# Supplementary Note: Sequential Substitutions in a Two-Helix Minibinder against a TFIIB Family Protein

The target was the transcription initiation factor IIB family protein of Candidatus Aramenus sulfurataquae, and the binder was a 68-residue minibinder.

Target sequence: MRYSQYIRNVCFNLGMPYSEEVVELFYNMKEKKKLRGRPLKAVVGALIYITARKHGVPLSFDDIAKVLNVDKRQLIARAKSIIKENNFTIAPPPVDAYLKMVAQKLSLPELVVNDALKIAKALERDVMTKKETIVAGAIYASASMHGLKLTQRDVALASGTSEVSLRKVLKKIRGSELQLVLSGN

Starting binder sequence: SKEKERALEKFVRKSQKLIDRMAKRLEKKLKKKGLSPDEIQRKVSSVRDIQQVVKEFNYRQLAARLNQ

Predicted structure:
Amino acid sequence: MRYSQYIRNVCFNLGMPYSEEVVELFYNMKEKKKLRGRPLKAVVGALIYITARKHGVPLSFDDIAKVLNVDKRQLIARAKSIIKENNFTIAPPPVDAYLKMVAQKLSLPELVVNDALKIAKALERDVMTKKETIVAGAIYASASMHGLKLTQRDVALASGTSEVSLRKVLKKIRGSELQLVLSGN
Amino acid sequence: SKEKERALEKFVRKSQKLIDRMAKRLEKKLKKKGLSPDEIQRKVSSVRDIQQVVKEFNYRQLAARLNQ
């Protein structure tokens, strides 16, 4: 039961509401002797990441590493090993659910979110862009259209992507085309 | 309200013309890059849909302003 309290506290600090599912996965692994001397923080971090992806919670390994007080790159390497070794499936996040969670994190008005969802659906037609970057691009474009002053850094951080990736997808949206239709008076 | 309808019709016509021009320009650019017809269609359709969202937003803003 002591691991349950640790997991719940970490999830609470991350804003991850599915702590009981993480606890269940952890004890399932423990019962099946699949922990195999792996560091507790790496196992917990991996399971939090898997559960977040399943439910569309916008957590990056950076977010998780900060709360666990561990090196991000080491956590990623260990988590990937645990996921592969235990045959866990990383669900692709449902874009609409992920977008809504990021928008809530940024306190965006419902009208901005609704238009962002339409832009994200359009971006999904080009399958070359990662889901996190689709969400970031859609949110930034919609917020800009609605006159909100969001920085690219804040949107990228909330979405779990980089500013470089965000700038690339915004170029694909054809920034001049957005401006062109907006100025089509 | 006839004046309102004319302004909205002009906006739609002008906006659609700009979207079509942009889409044609993108298509030509992607053909020069040697992308497959399917890949070109996906990318051009993505941009058209995004611009349609922007057009619809601007239409709503214009319509609201004209109803003042």
């Amino acid at each position: 039961m002591r691991y349950s309290q640790y997991i719940r506290n970490v999830c609470f600090n991350l804003g991850m509401p599915y702590s009981e599912e993480v606890v269940e996965l952890f004890y399932n692994m423990k019962e099946k002797k699949k922990l195999r001397g792996r560091p507790l923080k790496a196992v917990v971090g991996a399971l939090i990441y898997i559960t977040a992806r399943k439910h569309g919670v916008p957590l990056s390994f950076d977010d998780i590493a900060k709360v666990l007080n561990v090196d991000k790159r080491q956590l990623i390497a260990r988590a990937k090993s645990i996921i592969k070794e235990n045959n866990f499936t990383i669900a692709p996040p449902p874009v609409d659910a992920y977008l809504k969670m990021v928008a809530q994190k940024l306190s965006l008005p419902e009208l901005v979110v609704n238009d962002a969802l339409k832009i994200a659906k359009a971006l999904e037609r080009d399958v070359m862009t990662k889901k996190e970057t689709i969400v970031a691009g859609a949110i930034y474009a919609s917020a800009s259209m609605h006159g909100l002053k969001l920085t690219q850094r804040d949107v990228a951080l909330a979405s779990g992507t980089s500013e470089v990736s965000l700038r690339k997808v915004l170029k694909k949206i054809r920034g001049s085309e957005l401006q062109l239709v907006l100025s089509g008076n | 309200s006839k004046e309102k309808e004319r302004a909205l019709e002009k906006f739609v016509r002008k906006s659609q013309k700009l979207i079509d021009r942009m889409a044609k320009r993108l298509e030509k650019k992607l053909k020069k890059k040697g992308l497959s017809p399917d890949e070109i269609q996906r990318k051009v359709s993505s941009v058209r849909d995004i611009q349609q969202v922007v057009k619809e937003f601007n239409y709503r803003q214009l319509a609201a302003r004209l109803n003042q």

Every structure and every binding outcome described here came from a structure prediction model; none was measured.

## 1. Q51K and R60L

Both substitutions fell on helix 2 of the binder. Q51 had packed against the target's E177, while R60 had formed a salt bridge with the target's D115, close to the like-charged K118. The predicted affinity conferred by Q51K with R60L trailed that of the working design by a wide margin. The model no longer placed the binder confidently, so no new contacts could be read for K51 or L60. Leucine cannot replace the positive charge that had paired with D115, which probably contributed, but the trial did not separate the two changes.

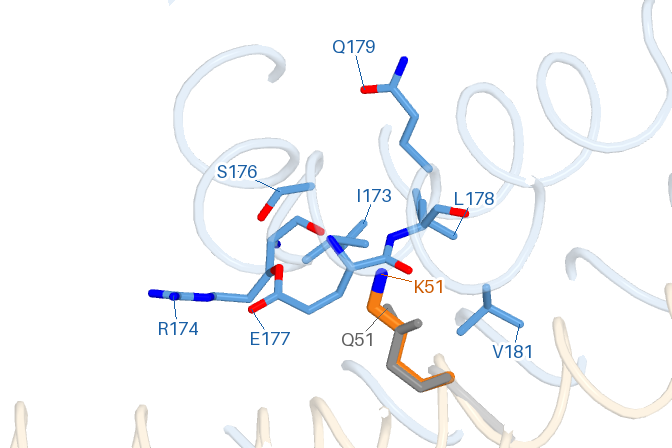
Close-up of Q51K, with the variant laid onto the earlier design's pose; the old side chain is gray, the new one orange, and the target's residues, including E177, L178 and V181, are blue. Only one of the repeated predictions is pictured each time, with dashes for its possible hydrogen bonds; the text goes by what most predictions agree on, which may be fewer bonds.

## 2. K29M and V47F

K29, on helix 1 of the binder, had no lasting contact with the target. V47, on helix 2, had only a light contact with the target's K172. In silico, K29M with V47F should raise affinity for the target, and the pair was carried into the working design. The binder's pose shifted. M29 now lightly touched the target's E177 and L178, and F47 reached G175 as well as K172. Elsewhere, the binder's D49 stopped packing on R125, and its E39 came near D126, a like charge. The larger nonpolar surface of the new side chains may have helped, though their separate contributions were not resolved.

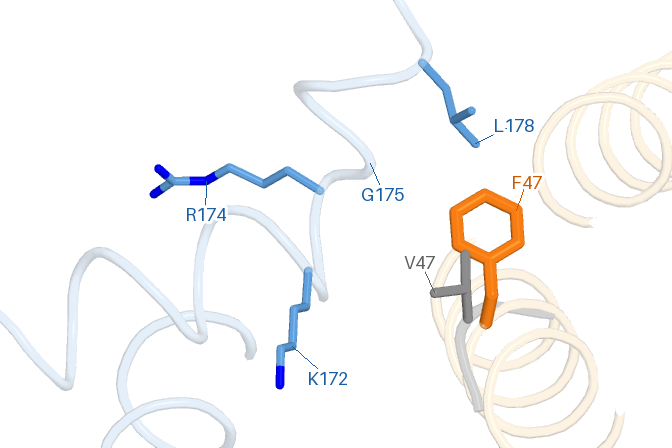
Close-up of V47F beside the target's K172, R174, G175 and L178.

## 3. K14R and S46A

K14, on helix 1, made no steady contact with the target. S46, on helix 2, donated or accepted nothing that could be assigned in detail, but its side chain was hydrogen-bonded to the backbone of the target's A122 and also packed on R125. Relative to the working design, K14R with S46A seemed to disfavor predicted complex formation, and the working design was kept. R14 gained a light contact with the target's N185. A46 still packed on R125 but had lost the hydrogen bond. The pose also shifted, and the binder's Q51 lost its own hydrogen bond to the backbone of I173. Alanine has no polar side-chain group with which to replace the one serine offered A122, a likely part of the cost.

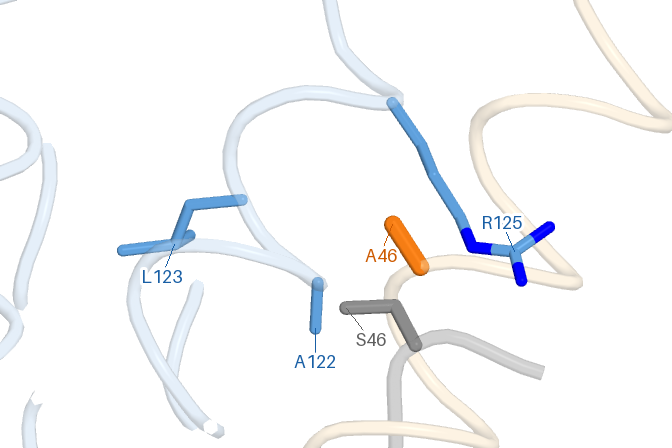
Close-up of S46A beside the target's A122, L123 and R125.

## 4. S46A and F57V

S46A was tried again, this time with F57V, also on helix 2. S46 had the contacts with A122 and R125 described above, and F57 had packed against the target's M145 and H146. The thing to know about S46A with F57V is that it was predicted to weaken the interaction with the target severely; the working design was unchanged. A46 kept only its packing on R125. V57 held M145 and touched D115, but lost H146. A new hydrogen bond from the binder's Q61 to the backbone of M145 did not compensate. Valine is smaller than phenylalanine and not aromatic, so it probably filled the space near M145 and H146 less well.

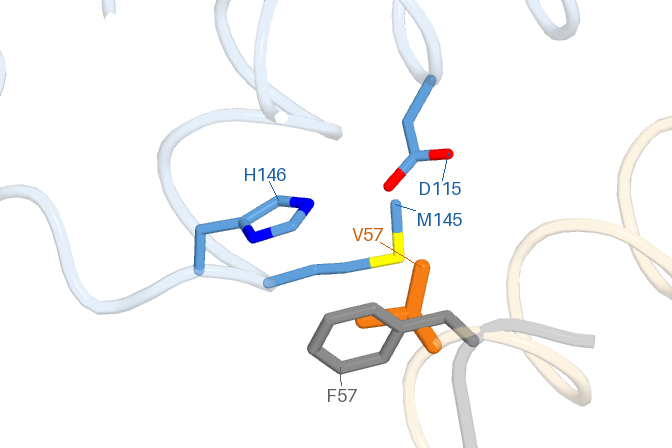
Close-up of F57V beside the target's D115, M145 and H146.

## 5. M22I and F47V

M22, on helix 1, had lightly touched the target's L178. F47, the phenylalanine introduced in trial 2, had lightly touched K172 and G175, and F47V returned that position to its starting residue. The predicted affinity conferred by M22I with F47V roughly equaled that of the working design, which was therefore retained. Neither I22 nor V47 kept a steady contact with the target. The pose shifted, the binder's V54 gained packing on V181, and Q51 lost its hydrogen bond to the backbone of I173. The contacts given up at positions 22 and 47 had been slight, which may be why their loss cost little.

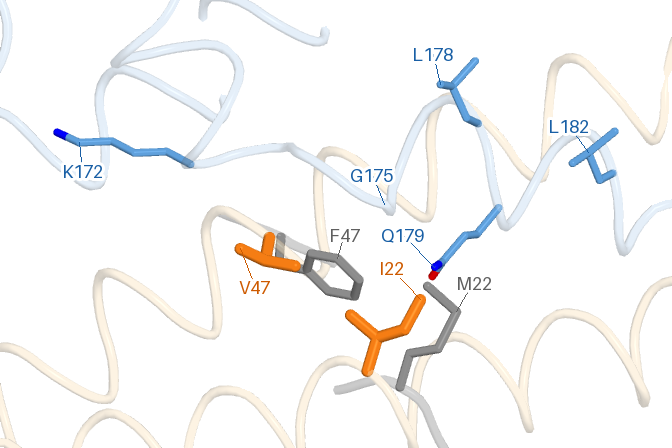
Close-up of M22I and F47V beside the target's K172, G175, L178, Q179 and L182.

## 6. M29E and F57K

M29, on helix 1, had lightly touched the target's E177 and L178, and F57, on helix 2, had packed on M145 and H146. In silico, M29E with F57K should lower affinity for the target by a large amount, and the working design stood. E29 made no steady contact. K57 still packed on M145 and its side chain gained a hydrogen bond to that residue's backbone, but the contact with H146 was gone. The binder's E56 also formed a salt bridge with the target's K118. These polar gains did not offset the change, perhaps because lysine lacks the aromatic surface that F57 had presented.

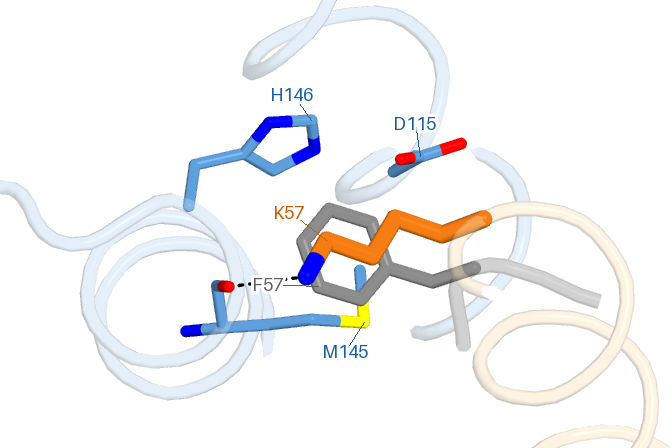
Close-up of F57K beside the target's D115, M145 and H146.

## 7. S45V and V53T

Both residues lay on helix 2. S45 had packed on the target's R125, and V53 on K118 and I119. Relative to the working design, S45V with V53T seemed to disfavor predicted complex formation strongly, and it was not adopted. V45 still packed on R125, and T53 still packed on K118 and I119. The pose shifted slightly in character, with the binder's E56 now in a salt bridge with K118 and its E39 no longer near D126. The listed contacts therefore do not explain the loss. Threonine is more polar than valine, which may have suited the contact with I119 poorly.

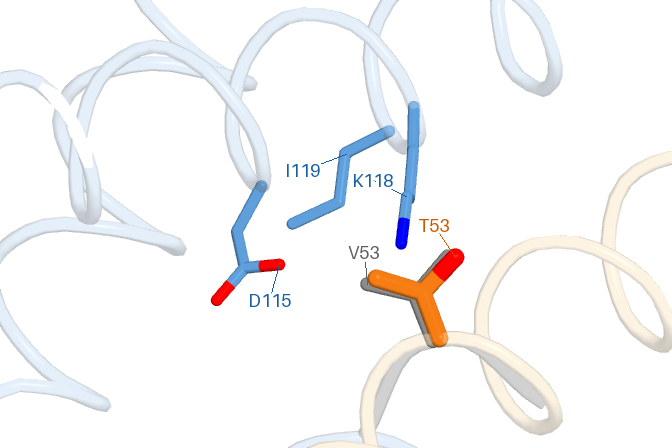
Close-up of V53T beside the target's D115, K118 and I119.

## 8. E39D and R42M

E39, on helix 2, had sat near the target's D126, a like charge, and R42, on the same helix, had lightly touched R125. The thing to know about E39D with R42M is that it was predicted to weaken the interaction with the target, so the working design remained in place. D39 made no steady contact. M42 packed on R125, D126 and V127, more of the target than R42 had reached, while the binder's S45 lost its packing on R125. The contacts at position 42 thus increased while the prediction worsened, and they offer no clear reason.

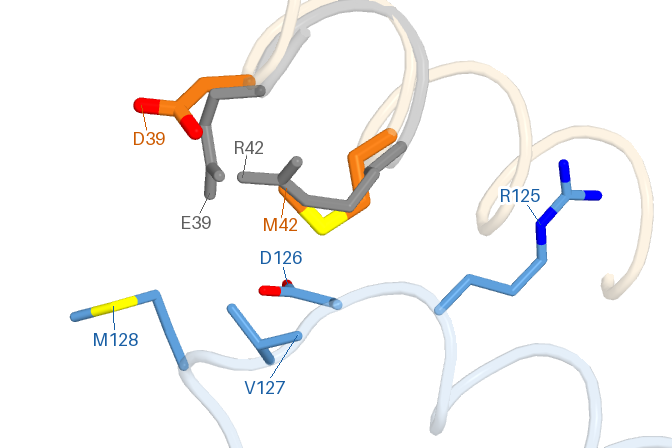
Close-up of R42M and E39D beside the target's R125, D126, V127 and M128.

## 9. Q41E and F57Y

Q41, on helix 2, had no steady contact with the target. F57 had packed on M145 and H146. The predicted affinity conferred by Q41E with F57Y trailed that of the working design, which was kept. E41 also made no steady contact. Y57 retained both M145 and H146 and added a side-chain hydrogen bond to the backbone of M145. By contacts alone this looked like an even exchange or better, so the loss is not explained by them; the added polarity of tyrosine may have been unwelcome there.

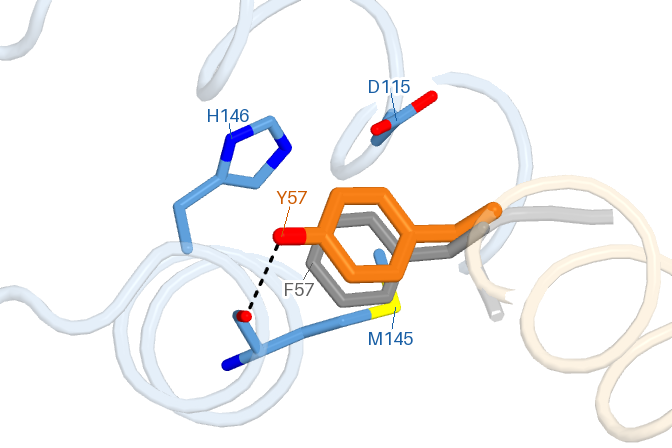
Close-up of F57Y beside the target's D115, M145 and H146.

## 10. R25E and E56M

R25, on helix 1, had packed on the target's L178, and E56, on helix 2, had lightly touched K118. In silico, R25E with E56M should lower affinity for the target, and the working design was unchanged. E25 packed on both L178 and V181, whereas M56 made no steady contact. Methionine cannot offer K118 the opposite charge that glutamate had placed nearby, which may account for some of the loss.

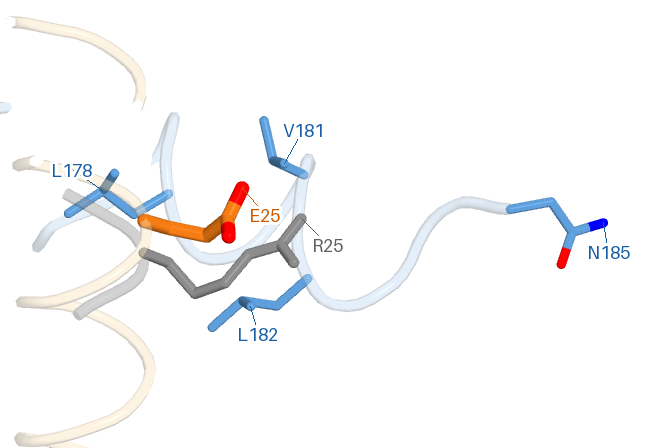
Close-up of R25E beside the target's L178, V181, L182 and N185.

## 11. M22F and E56F

M22 had lightly touched the target's L178, and E56 had lightly touched K118. Relative to the working design, M22F with E56F seemed to disfavor predicted complex formation by a large margin, and it was set aside. F22 packed on L180 in place of L178, and F56 had no steady contact. The binder's V53 gained packing on D115, while Q51 lost its hydrogen bond to the backbone of I173. As in trial 10, the negative charge near K118 was removed, a plausible but unproven contributor.

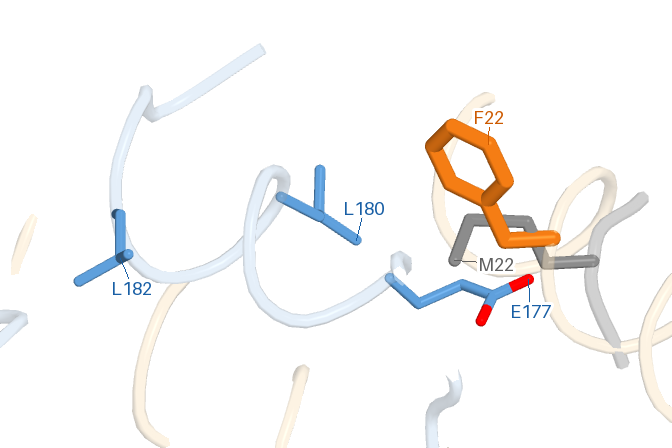
Close-up of M22F beside the target's E177, L180 and L182.

## 12. F47V and V53L

F47 had lightly touched the target's K172 and G175, and V53 had packed on K118 and I119. The thing to know about F47V with V53L is that it was predicted to weaken the interaction with the target greatly; the working design was retained. V47 kept only a light contact with K172, and L53 still packed on K118 and I119. The pose shifted, and the binder's V54 lost its packing on M145. Because F47V had been nearly neutral alongside M22I in trial 5, suspicion falls more on V53L, whose larger side chain may have disturbed the fit.

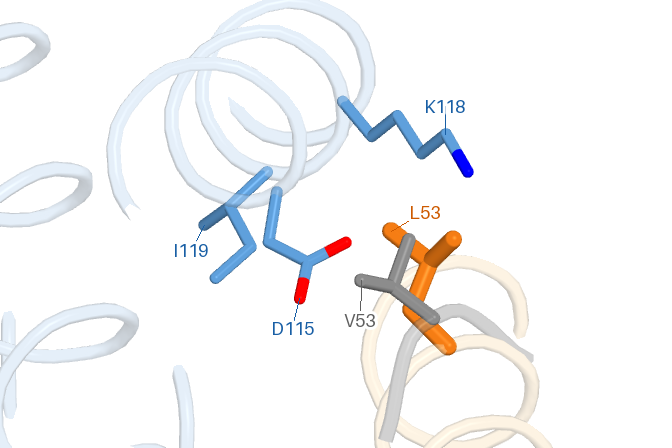
Close-up of V53L beside the target's D115, K118 and I119.

## 13. S46A and Q51N

S46 had hydrogen-bonded to the backbone of the target's A122 and packed on R125, and Q51 had hydrogen-bonded to the backbone of I173. The predicted affinity conferred by S46A with Q51N trailed that of the working design, which stayed as it was. A46 kept only R125, and N51 lightly touched L178. The pose shifted, the binder's S45 gained a hydrogen bond to R125, and D49 lost its packing on A122. The loss of two side-chain hydrogen bonds to the target's backbone is a reasonable explanation for the decline.

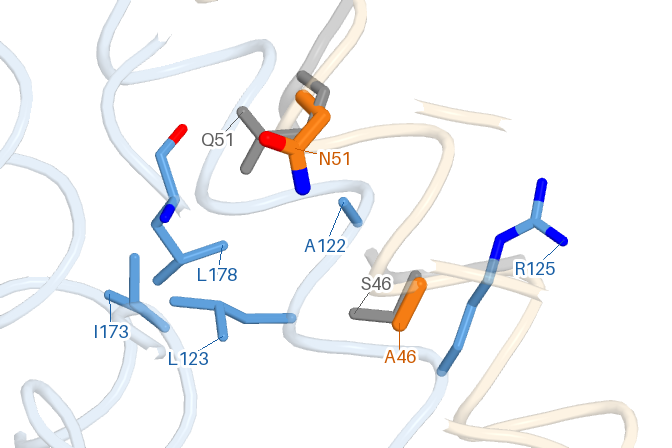
Close-up of S46A and Q51N beside the target's A122, L123, R125, I173 and L178.

## 14. I50G and F57L

I50, on helix 2, had packed on the target's A122, L123 and I173, and F57 on M145 and H146. In silico, I50G with F57L should lower affinity for the target drastically, and the working design was kept. The model gave no trustworthy placement, so the contacts of G50 and L57 are unknown. Glycine has no side chain with which to cover the nonpolar surface that I50 had met, which probably mattered.

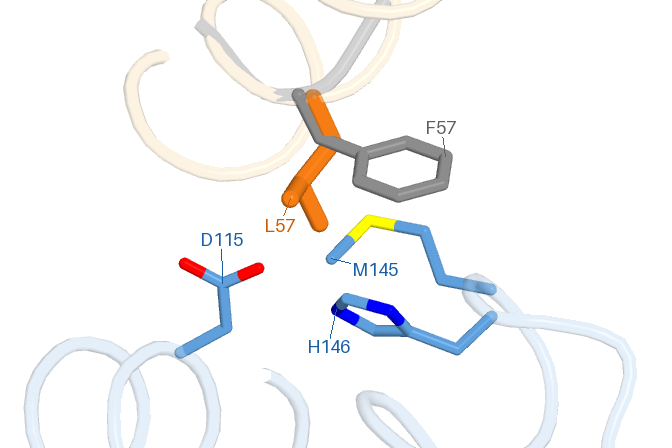
Close-up of F57L, with the variant laid onto the earlier design's pose, beside the target's D115, M145 and H146.

## 15. E56L and R60N

E56 had lightly touched the target's K118, and R60 had held its salt bridge with D115. Relative to the working design, E56L with R60N seemed to disfavor predicted complex formation very strongly, and it was not carried forward. Again the binder could not be placed with confidence, leaving no contacts to interpret. Asparagine is uncharged, so the salt bridge with D115 could not have been kept, a likely part of the loss.

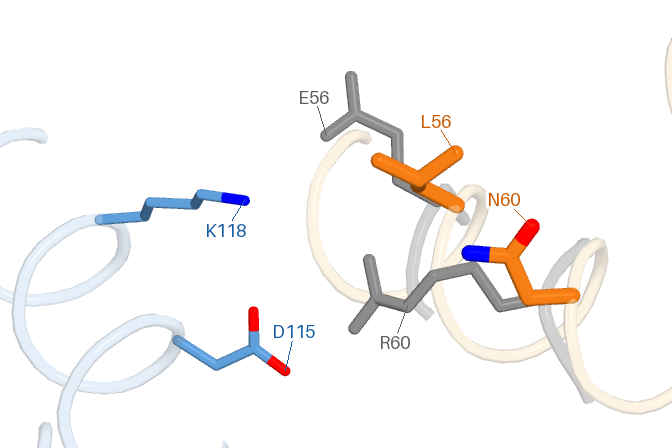
Close-up of R60N and E56L beside the target's D115 and K118.

## 16. Q51A and V54M

Q51 had hydrogen-bonded to the backbone of the target's I173, and V54, also on helix 2, had packed on M145. The thing to know about Q51A with V54M is that it was predicted to strengthen the interaction with the target, and the pair became part of the working design. A51 packed on L178, and M54 packed on M145, G175 and L178. With the shift in pose, the binder's L18 gained V181, M22 gained fuller packing on E177, and R42 packed on R125, while E39 moved away from D126. The longer nonpolar side chain of M54 probably covered more of this surface, although Q51A may have contributed too.

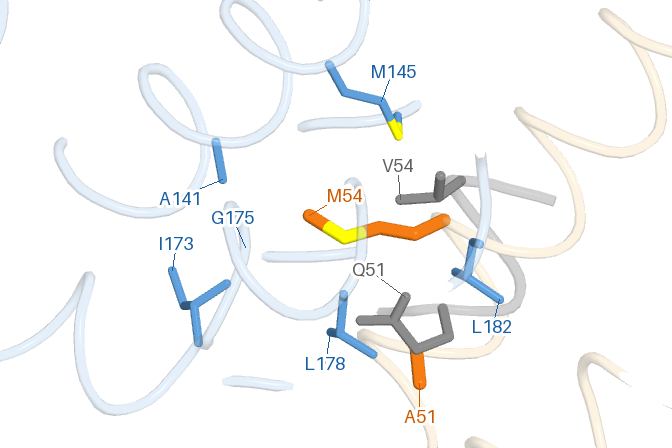
Close-up of V54M and Q51A beside the target's A141, M145, I173, G175, L178 and L182.

## 17. M22Q and F57S

In the updated working design, M22 packed on the target's E177 and L178, and F57 on M145 and H146. The predicted affinity conferred by M22Q with F57S fell far below that of the working design, which was retained. Q22 kept only a light contact with E177, and S57 only its packing on M145. The binder's R42, S45 and S46 all lost their packing on R125. Both substitutions replaced a large nonpolar side chain with a polar one, which fits the loss of contact.

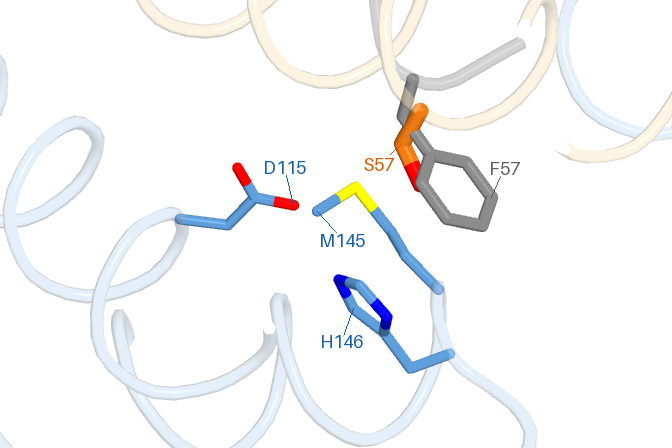
Close-up of F57S beside the target's D115, M145 and H146.

## 18. S45D and S46W

S45 had packed on the target's R125, and S46 had packed there too while hydrogen-bonding to the backbone of A122. In silico, S45D with S46W should lower affinity for the target by a large amount, so the working design did not change. D45 only lightly touched R125. W46 kept the hydrogen bond to A122 and packed on L123, R125, K172 and I173. The pose shifted, however, and the binder's K43 lost its salt bridge with D126. The bulk of tryptophan may have forced that shift, at a cost greater than its added contacts repaid.

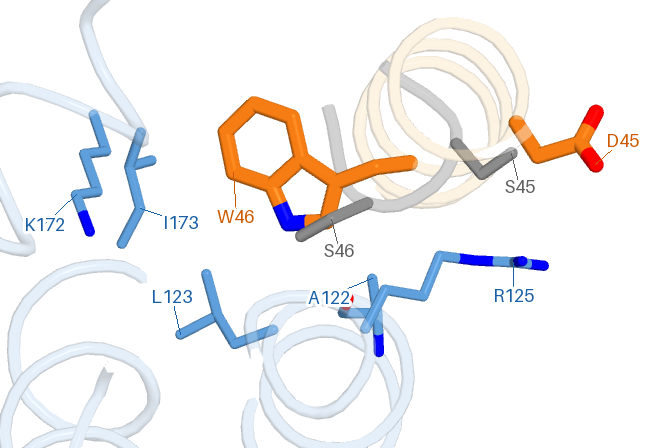
Close-up of S46W and S45D beside the target's A122, L123, R125, K172 and I173.

## Final design and lessons

The best design overall was that of trial 16, which carried K29M, V47F, Q51A and V54M relative to the start and was predicted to bind better than it.

Final binder sequence: SKEKERALEKFVRKSQKLIDRMAKRLEKMLKKKGLSPDEIQRKVSSFRDIAQVMKEFNYRQLAARLNQ

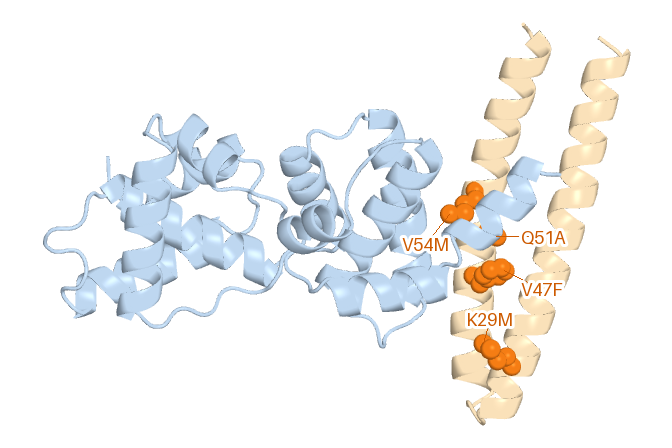
The whole final complex, with the target in pale blue, the binder in pale orange, and the side chains that differ from the start shown as orange spheres.

The predictions favor a binder whose helix 2 carries most of the interface, with helix 1 in support through L18 and M22. Because every trial joined two substitutions, the lessons below remain provisional.

At position 57, the predictions favor phenylalanine against the target's M145 and H146: valine, lysine, tyrosine, leucine and serine all accompanied losses, the tyrosine pair a less severe one. At position 53, valine seems best against K118 and I119, since neither threonine nor leucine was tolerated in its pairing. I50 covers A122, L123 and I173, and its one replacement, glycine, coincided with loss of the predicted pose.

Charge matters at the edges. R60 should stay positive to pair with D115, as both neutral replacements accompanied loss of a confident pose. K43 pairs with D126, and D49 with R125; neither was substituted directly. A negative charge at position 56, near K118, also appears worth keeping, though its contact was light.

At position 46, a small polar serine is favored, able to hydrogen-bond to the backbone of A122 while packing on R125. Alanine lost that bond in three trials, and tryptophan kept it yet still accompanied a large loss. At positions 51 and 54, alanine and methionine worked as a pair against L178, M145 and G175. Position 22 accepted isoleucine at little cost, but phenylalanine and glutamine came with large losses. The benefit of phenylalanine at position 47 is uncertain, because reverting it alongside M22I changed little.

What the predictions advise against is trimming or adding polarity to the nonpolar side chains of helix 2, neutralizing R60, and judging a substitution by its contact count alone: M42, Y57 and W46 each gained contacts in designs predicted to be worse.